# Tuning a minibinder against bacteriohemerythrin

The target is bacteriohemerythrin: MDWIAWDDTLDTGHAGMDADHKELAELFNLLRDAVERGAGKAACAQVLDDIIRRAQTHFELEQRLMTQHRYPKAEQHAAEHAMLIGQALDYREGFDMDSATARSALMRFPEVWLAFHILFSDKELAAFLARTRDTPGEQ

The starting minibinder is: MIEELMEDLRELIEEAREPVEDNELESAIRSLLDSMVRLEKAVFDILKEYRGDEEKREELEELKELFEEALDVAVERIKALFEKVKREQQ

Modelled complex:
Amino acid sequence: MDWIAWDDTLDTGHAGMDADHKELAELFNLLRDAVERGAGKAACAQVLDDIIRRAQTHFELEQRLMTQHRYPKAEQHAAEHAMLIGQALDYREGFDMDSATARSALMRFPEVWLAFHILFSDKELAAFLARTRDTPGEQ
Amino acid sequence: MIEELMEDLRELIEEAREPVEDNELESAIRSLLDSMVRLEKAVFDILKEYRGDEEKREELEELKELFEEALDVAVERIKALFEKVKREQQ
């Protein structure tokens, strides 16, 4: 099992973020299953497109939260989002180019990078949001 | 350029095997991930640039094999470091 990153230790305590992370985990599992059963290039690319779309929607939620609550590390956090999306697009291009190397890396690396982002960066954001909920003002 | 990238991949493998103190777990994971992102991009760019280049074929195969090794070693190390982080949070 190469997706250890999706267990309860990645729960941030923020319901919206946690729901999105679990949906992303399921999509990575669908991609892995499709690759392992030898699904065609188009089917695997479709799952990867779904992953990219859901990740963008999830990052938009986090951007709204960071803006609304004036999160001090918003710029650094957004840079990690941009890096993750850039990686996903590179892998997507690898599928179009029939790159076995890109497909192999896709099955091993992006989920650990996303897990790191969640474990350190998203949990920090969630903790910040929890601390600011008792401060009157923007919600 | 290919040989420089292969040296960078060997350095990533060495970095992944360095001892990490308990107070350096997050920074060590971040360093490995940042290196992997940068190097994987460089590998993909090289494979794209020399796609179908018969003169580079053997060199590209060596690059692919080294990249696969570096990826395996770094990912395995990151997972081990994650397990240590999980224990410290409990």

All structures and binding effects described here are computed predictions, not measurements.

## 1. E26K/F82L

If you make E26K/F82L in this binder, predicted binding goes up. On helix 2, K26 lies against target F116 and F120, as the glutamate did. On helix 3, the smaller L82 keeps target F116 and trades A115 and L119 for V112, while binder Q89 gains hydrogen bonds to target K123 and the L119 backbone. Either mutation could be responsible, and both enter the working design.

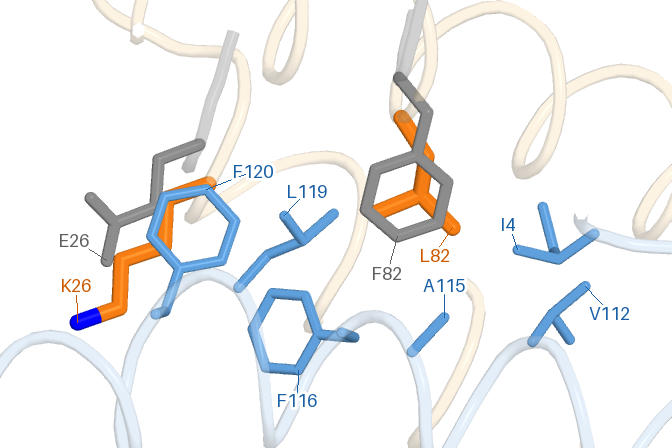
F82L and E26K near target V112, F116 and F120, with old side chains gray, new ones orange and target residues blue. These views use one predicted model apiece and draw its polar contacts as dashes; the description keeps to bonds found in a majority of the models.

## 2. L33I/F67I

Judged against the working design, the L33I/F67I candidate's predicted hold is looser. I33 keeps target W113 and F116 but loses F109. Binder F67 rested on target T101 and A105, whereas isoleucine only grazes T101, perhaps lacking the ring's reach. Neither mutation is kept.

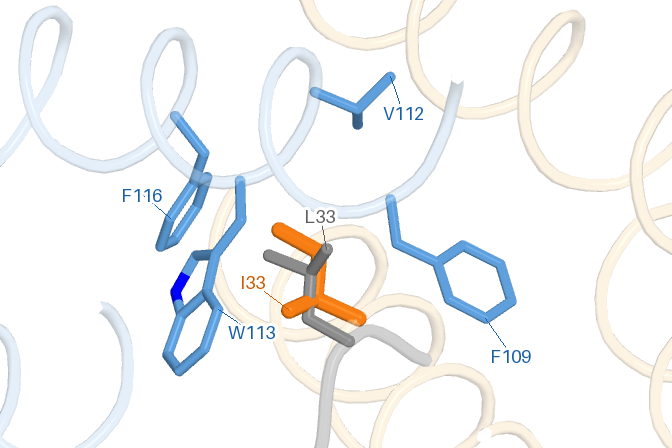
L33I among target F109, V112, W113 and F116.

## 3. E40L/L71M/V75Q

The change is E40L/L71M/V75Q, and the modelled hold is far looser. No reliable pose emerges, so the new contacts are unknown. Leucine cannot make E40's hydrogen bonds to target Q87 and Y91, and the other two mutations replace side chains that lay against target R108.

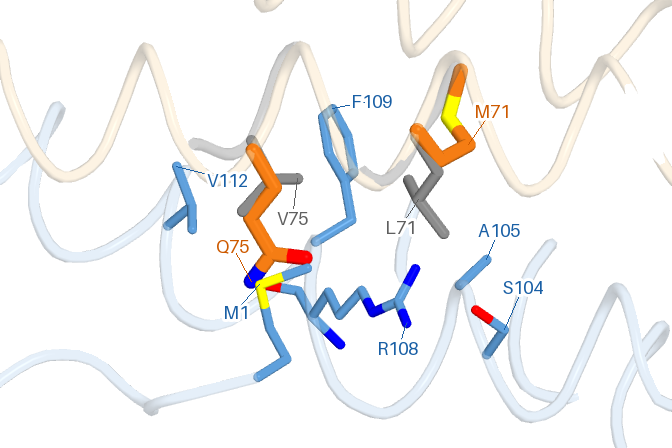
V75Q and L71M with target A105, R108, F109 and V112.

## 4. K26T/E40D

Predicted affinity after K26T/E40D is reduced. T26 still meets target F116 and F120. D40 preserves the hydrogen bonds to target Q87 and Y91 but, one carbon shorter, misses F109. Glutamate's length may therefore matter alongside its acidic tip.

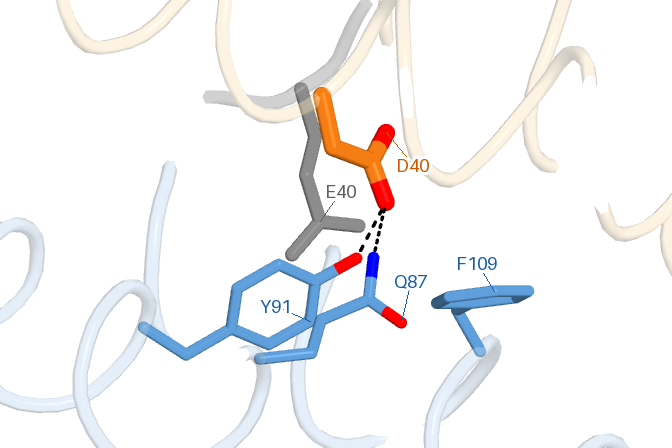
E40D beside target Q87, Y91 and F109.

## 5. F67N/E68K/L71Q

Make F67N/E68K/L71Q, and computed binding drops sharply. The pose shifts, N67 gives up target T101 and A105, and K68 just brushes the like-charged target R108. Q71 hydrogen bonds to target R108 and the A105 backbone, but polar bonds seem a poor exchange for two hydrophobic side chains here.

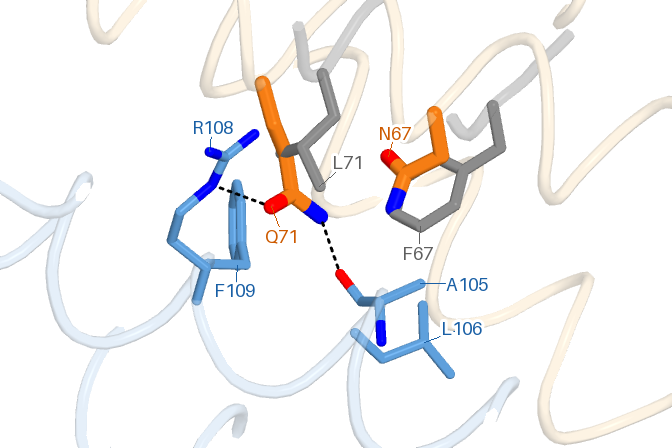
L71Q and F67N near target A105, L106, R108 and F109, with the old binder laid onto the new pose.

## 6. L33I/L47F/E49K

Compared with the working design, L33I/L47F/E49K has a firmer predicted hold. F47 settles onto target T101, which leucine hardly reached, and K49 makes no lasting target contact. Unlike in candidate 2, I33 retains target F109 as well as W113 and F116, suggesting that its fit depends on the accompanying mutations. All three are carried forward.

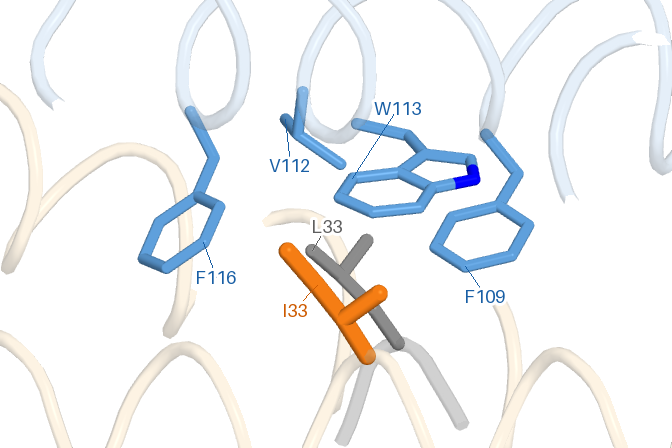
L33I alongside target F109, V112, W113 and F116.

## 7. K26R/E40A/F44W

With K26R/E40A/F44W, the expected effect is a much looser hold. In a shifted pose, R26 loses target F116, and A40 forfeits the hydrogen bonds to target Q87 and Y91. The bulky W44 reaches new target residues, including G94 and M97, but touching more surface need not mean a better fit.

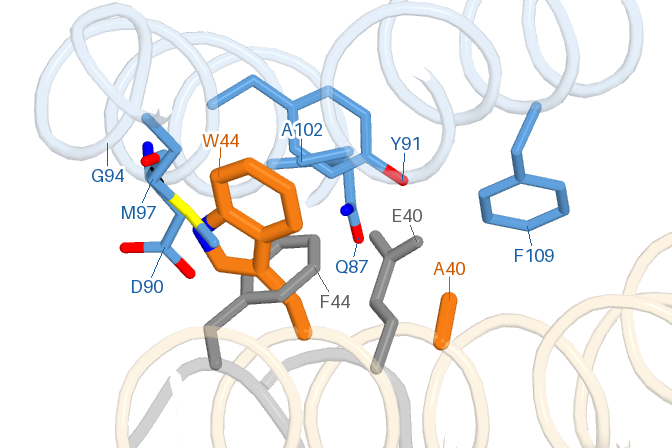
F44W and E40A near target Q87, D90, Y91 and M97.

## 8. K41Y/L71F/K86R

Modelled affinity after K41Y/L71F/K86R is lower. R86 gains a salt bridge to target D7 and hydrogen bonds to T9 and the A5 backbone. However, Y41 loses the salt bridge to target D90, F71 moves onto target L106 and F109, and binder E40 loses its bond to target Y91. These disruptions may outweigh the gains.

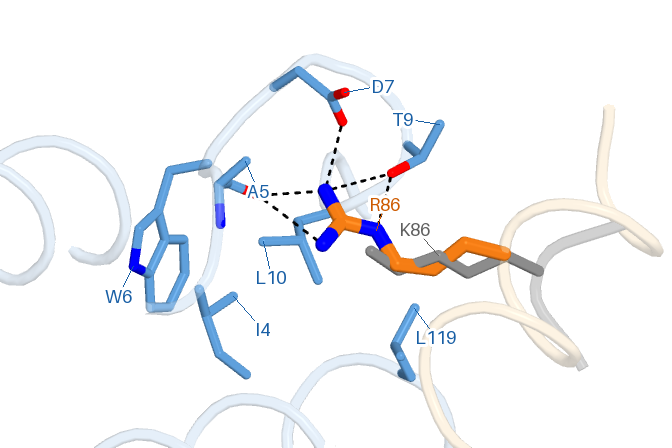
K86R beside target A5, D7, T9 and L119.

## 9. F44Y/F67N/E68D

If you introduce F44Y/F67N/E68D, predicted binding goes down. Y44 hydrogen bonds to target E93 and the G94 backbone but leaves Y91 and T101. N67 scarcely meets the target, while D68 keeps the bond to target S104. Binder E40 also loses its hydrogen bonds, which plausibly adds to the cost of the lost ring packing.

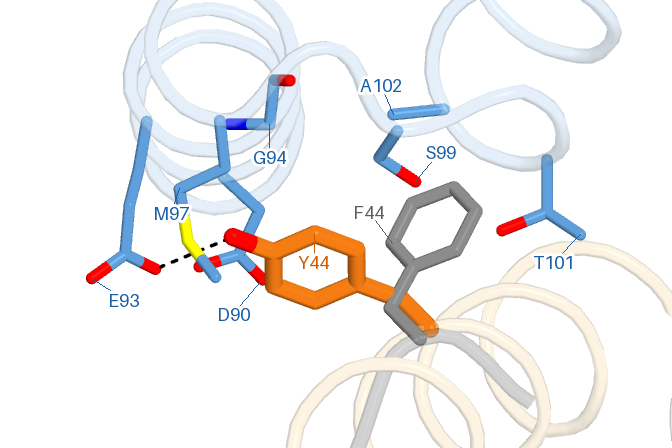
F44Y near target D90, E93, G94 and A102.

## 10. F47I/F67L/E68D

Against the working design, the F47I/F67L/E68D candidate's computed hold is far looser. I47 moves from target T101 to D98, and L67 only skims T101. D68 adds a salt bridge to target R108, apparently too little to compensate. Hydrophobicity alone may not suffice at binder position 67.

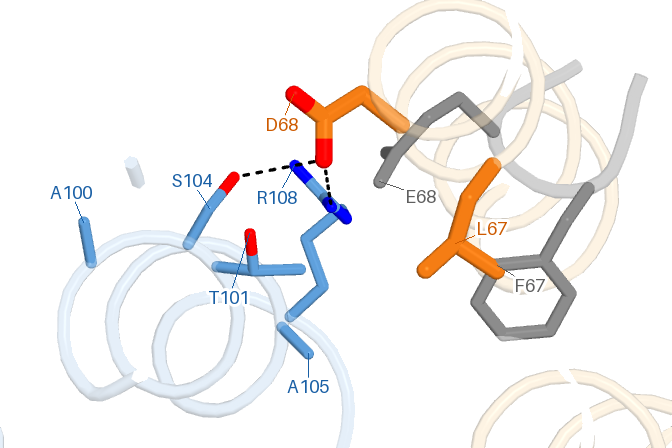
E68D and F67L with target T101, S104, A105 and R108.

## 11. V43Q/K86N

The change is V43Q/K86N, and the predicted hold loosens greatly. Q43 hydrogen bonds to target T101, but binder F44 and F47 both lose that residue, possibly crowded out. The shorter, neutral N86 bonds to target T9 while giving up lysine's packing against T9 and L119.

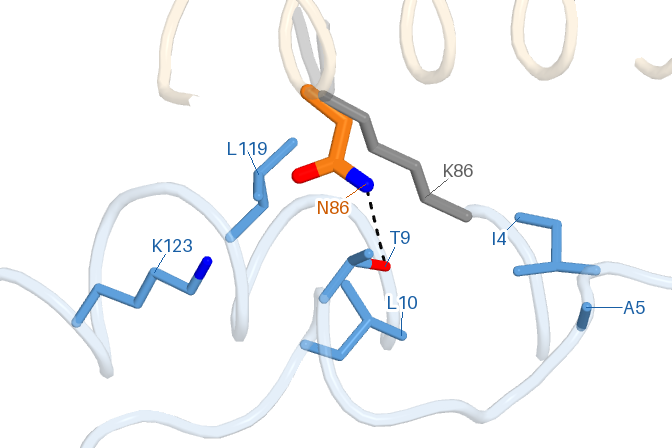
K86N near target T9, L119 and K123.

## 12. I33L/E58D/L82Y

Expected affinity after I33L/E58D/L82Y is much reduced. L33 keeps the same aromatic partners, and D58 has no steady contact with the target. That makes Y82 the likeliest cause: it leaves target V112 and hydrogen bonds to T9, putting a large ring where leucine may fit more comfortably.

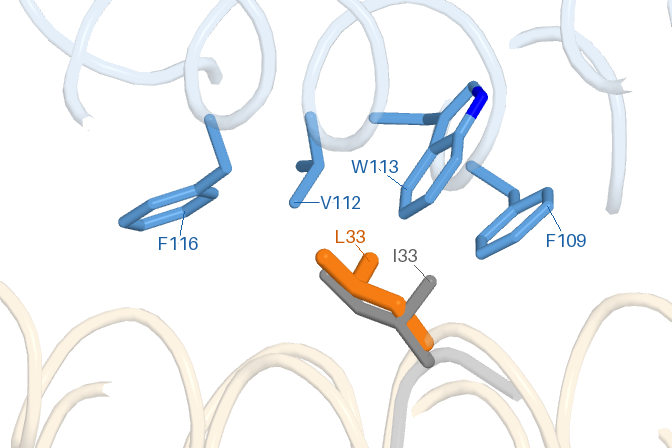
I33L among target F109, V112, W113 and F116.

## 13. D34L/F47L/K64A

Make D34L/F47L/K64A, and modelled binding rises. L34 rests against target M83, which aspartate hardly touched, and a nonpolar neighbor plausibly suits methionine better. L47 keeps target T101, so that contact needs no ring, while A64 stays at the fringe of the interface. This becomes the working design.

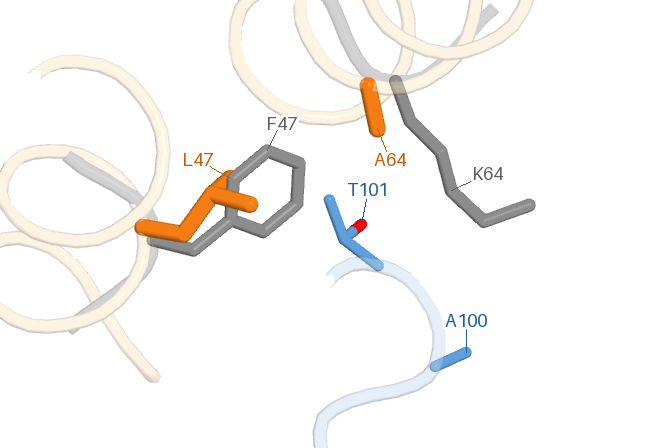
F47L and K64A beside target A100 and T101.

## 14. K48R/E68K/K79L

Next to the working design, K48R/E68K/K79L has a far weaker predicted grip. R48 forms salt bridges with target D90 and E93. But K68 reverses a charge that paired with target R108 and drops the bond to S104, while L79 cannot keep the salt bridge to target E111. Broken charge pairing is a likely contributor.

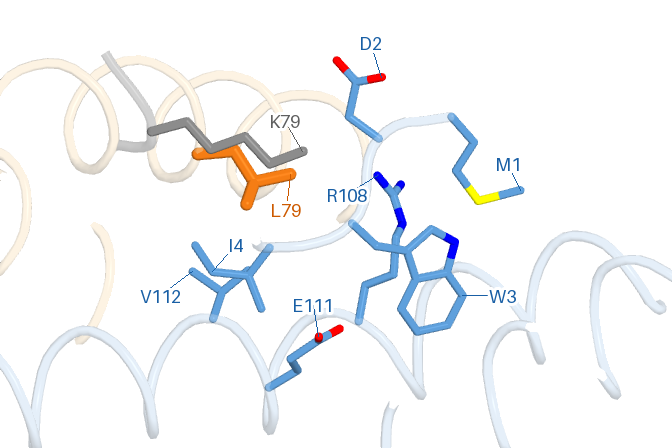
K79L near target I4, E111 and V112.

## 15. M36R/L47Q

With M36R/L47Q, the computed effect is a looser hold. R36 swaps methionine's packing against target F109 for a hydrogen bond to the A105 backbone, and binder E40 loses that ring too. Q47 stays on target T101 and adds a hydrogen bond, so the charge introduced at position 36 looks the more suspect.

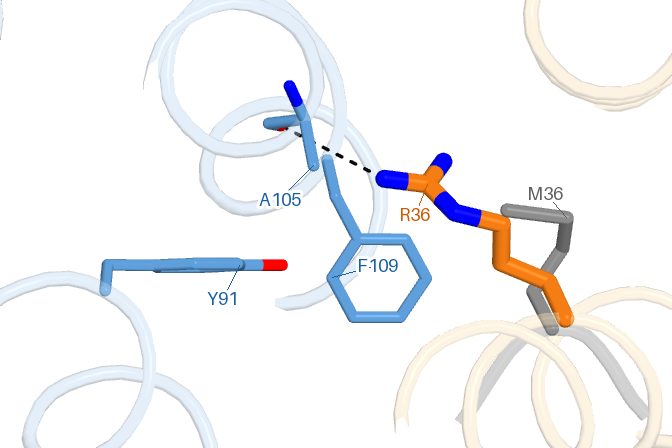
M36R beside target Y91, A105 and F109.

## 16. K26V/L34Y/L71E

Predicted affinity after K26V/L34Y/L71E falls steeply. V26 keeps its partners, and Y34 adds target W113. E71 forms a salt bridge with target R108 and a hydrogen bond to Y91, while binder E40 loses its own bond to that tyrosine. The new acid may compete with the old one, and burying a charge is generally costly.

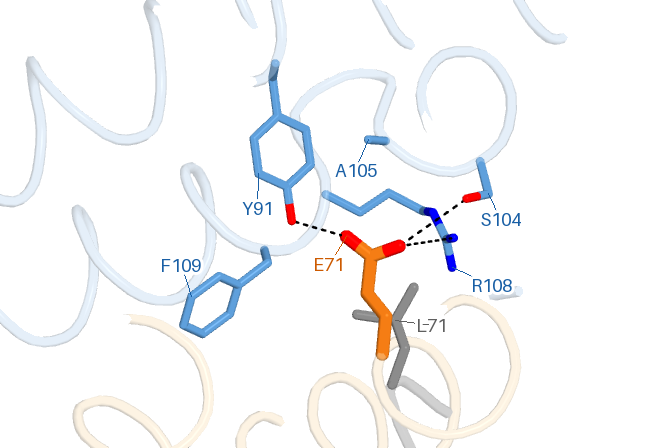
L71E among target Y91, A105, R108 and F109.

## 17. I29Y/F44Y

If you make I29Y/F44Y, expected binding goes down markedly. Y29 only grazes target F116, where isoleucine sat, and Y44 loses target D90 but keeps Y91, T101 and A102. Other binder residues lose contacts with target F109, V112 and F116, suggesting that the larger side chains disturb the wider fit.

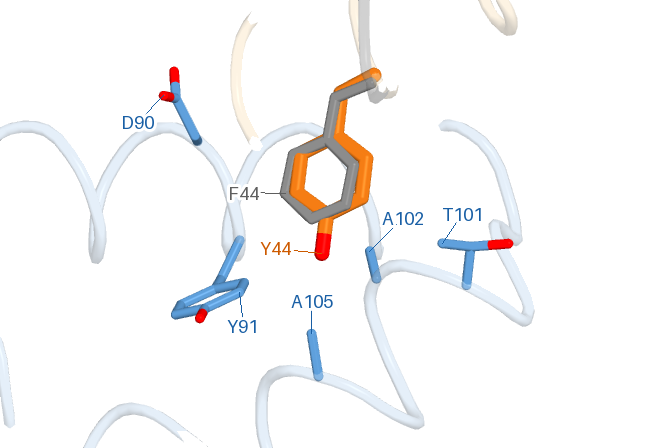
F44Y with target D90, Y91, T101 and A102.

## 18. K26E/I33L/F44L

Judged against the working design, the K26E/I33L/F44L candidate's modelled hold is looser. E26 and L33 restore the starting residues without changing partners. L44 retains target T101 and A102 but loses D90 and Y91. The missing aromatic contact may matter, though the reversions could contribute too.

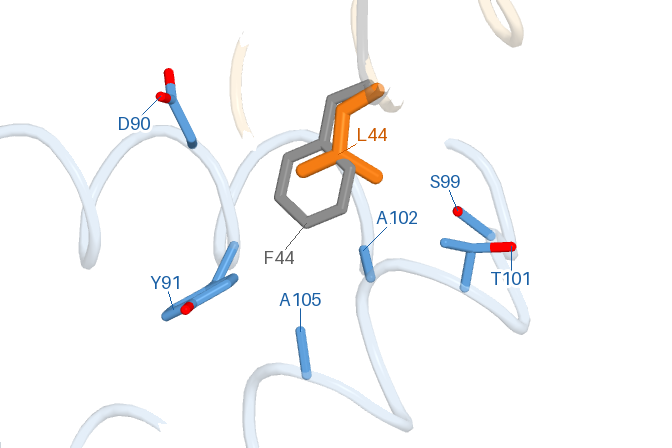
F44L near target D90, Y91, T101 and A102.

## 19. L47H/E83M/V85Y

The change is L47H/E83M/V85Y, and the predicted hold stays about the same. H47 mostly slips off target T101, but binder V43 picks it up. M83 has no stable partner, and Y85 meets target F120 as valine did. These positions appear tolerant, and the working design stands.

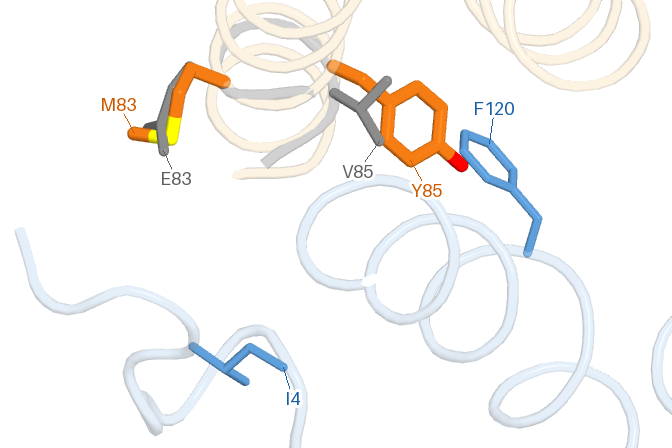
V85Y and E83M with target I4 and F120.

## The final design

The best design is candidate 13: MIEELMEDLRELIEEAREPVEDNELKSAIRSLILSMVRLEKAVFDILKKYRGDEEKREELEELAELFEEALDVAVERIKALLEKVKREQQ

It carries E26K/L33I/D34L/E49K/K64A/F82L, with position 47 back at leucine. Its interface is confidently modelled, and its predicted binding is far better than the starting binder's.

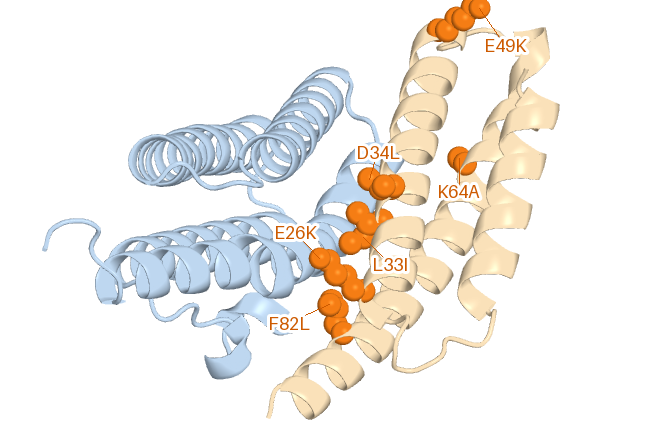
The final complex, with the target pale blue, the binder pale orange and side chains that differ from the start as orange spheres.

## What this target wants

Every candidate combines mutations, so preferences at single positions are inferences. The predictions favor aliphatic binder side chains against the target's F109, V112, W113 and F116: I29, I33, M36, V37, V75, I78 and L82. Binder L34 extends that surface to target M83, and binder L71 covers target A105 and R108. Phenylalanine is favored at binder positions 44 and 67, which together span target Y91, T101 and A105.

Among polar contacts, the predictions favor binder E40 bonded to target Q87 and Y91, with binder K48, E68, K79 and K86 opposite target E93, R108, E111 and D7, respectively. They disfavor polar replacements at binder positions 36, 67 and 71, larger rings at 29, 44 and 82, and new hydrogen bonds bought at the expense of existing packing.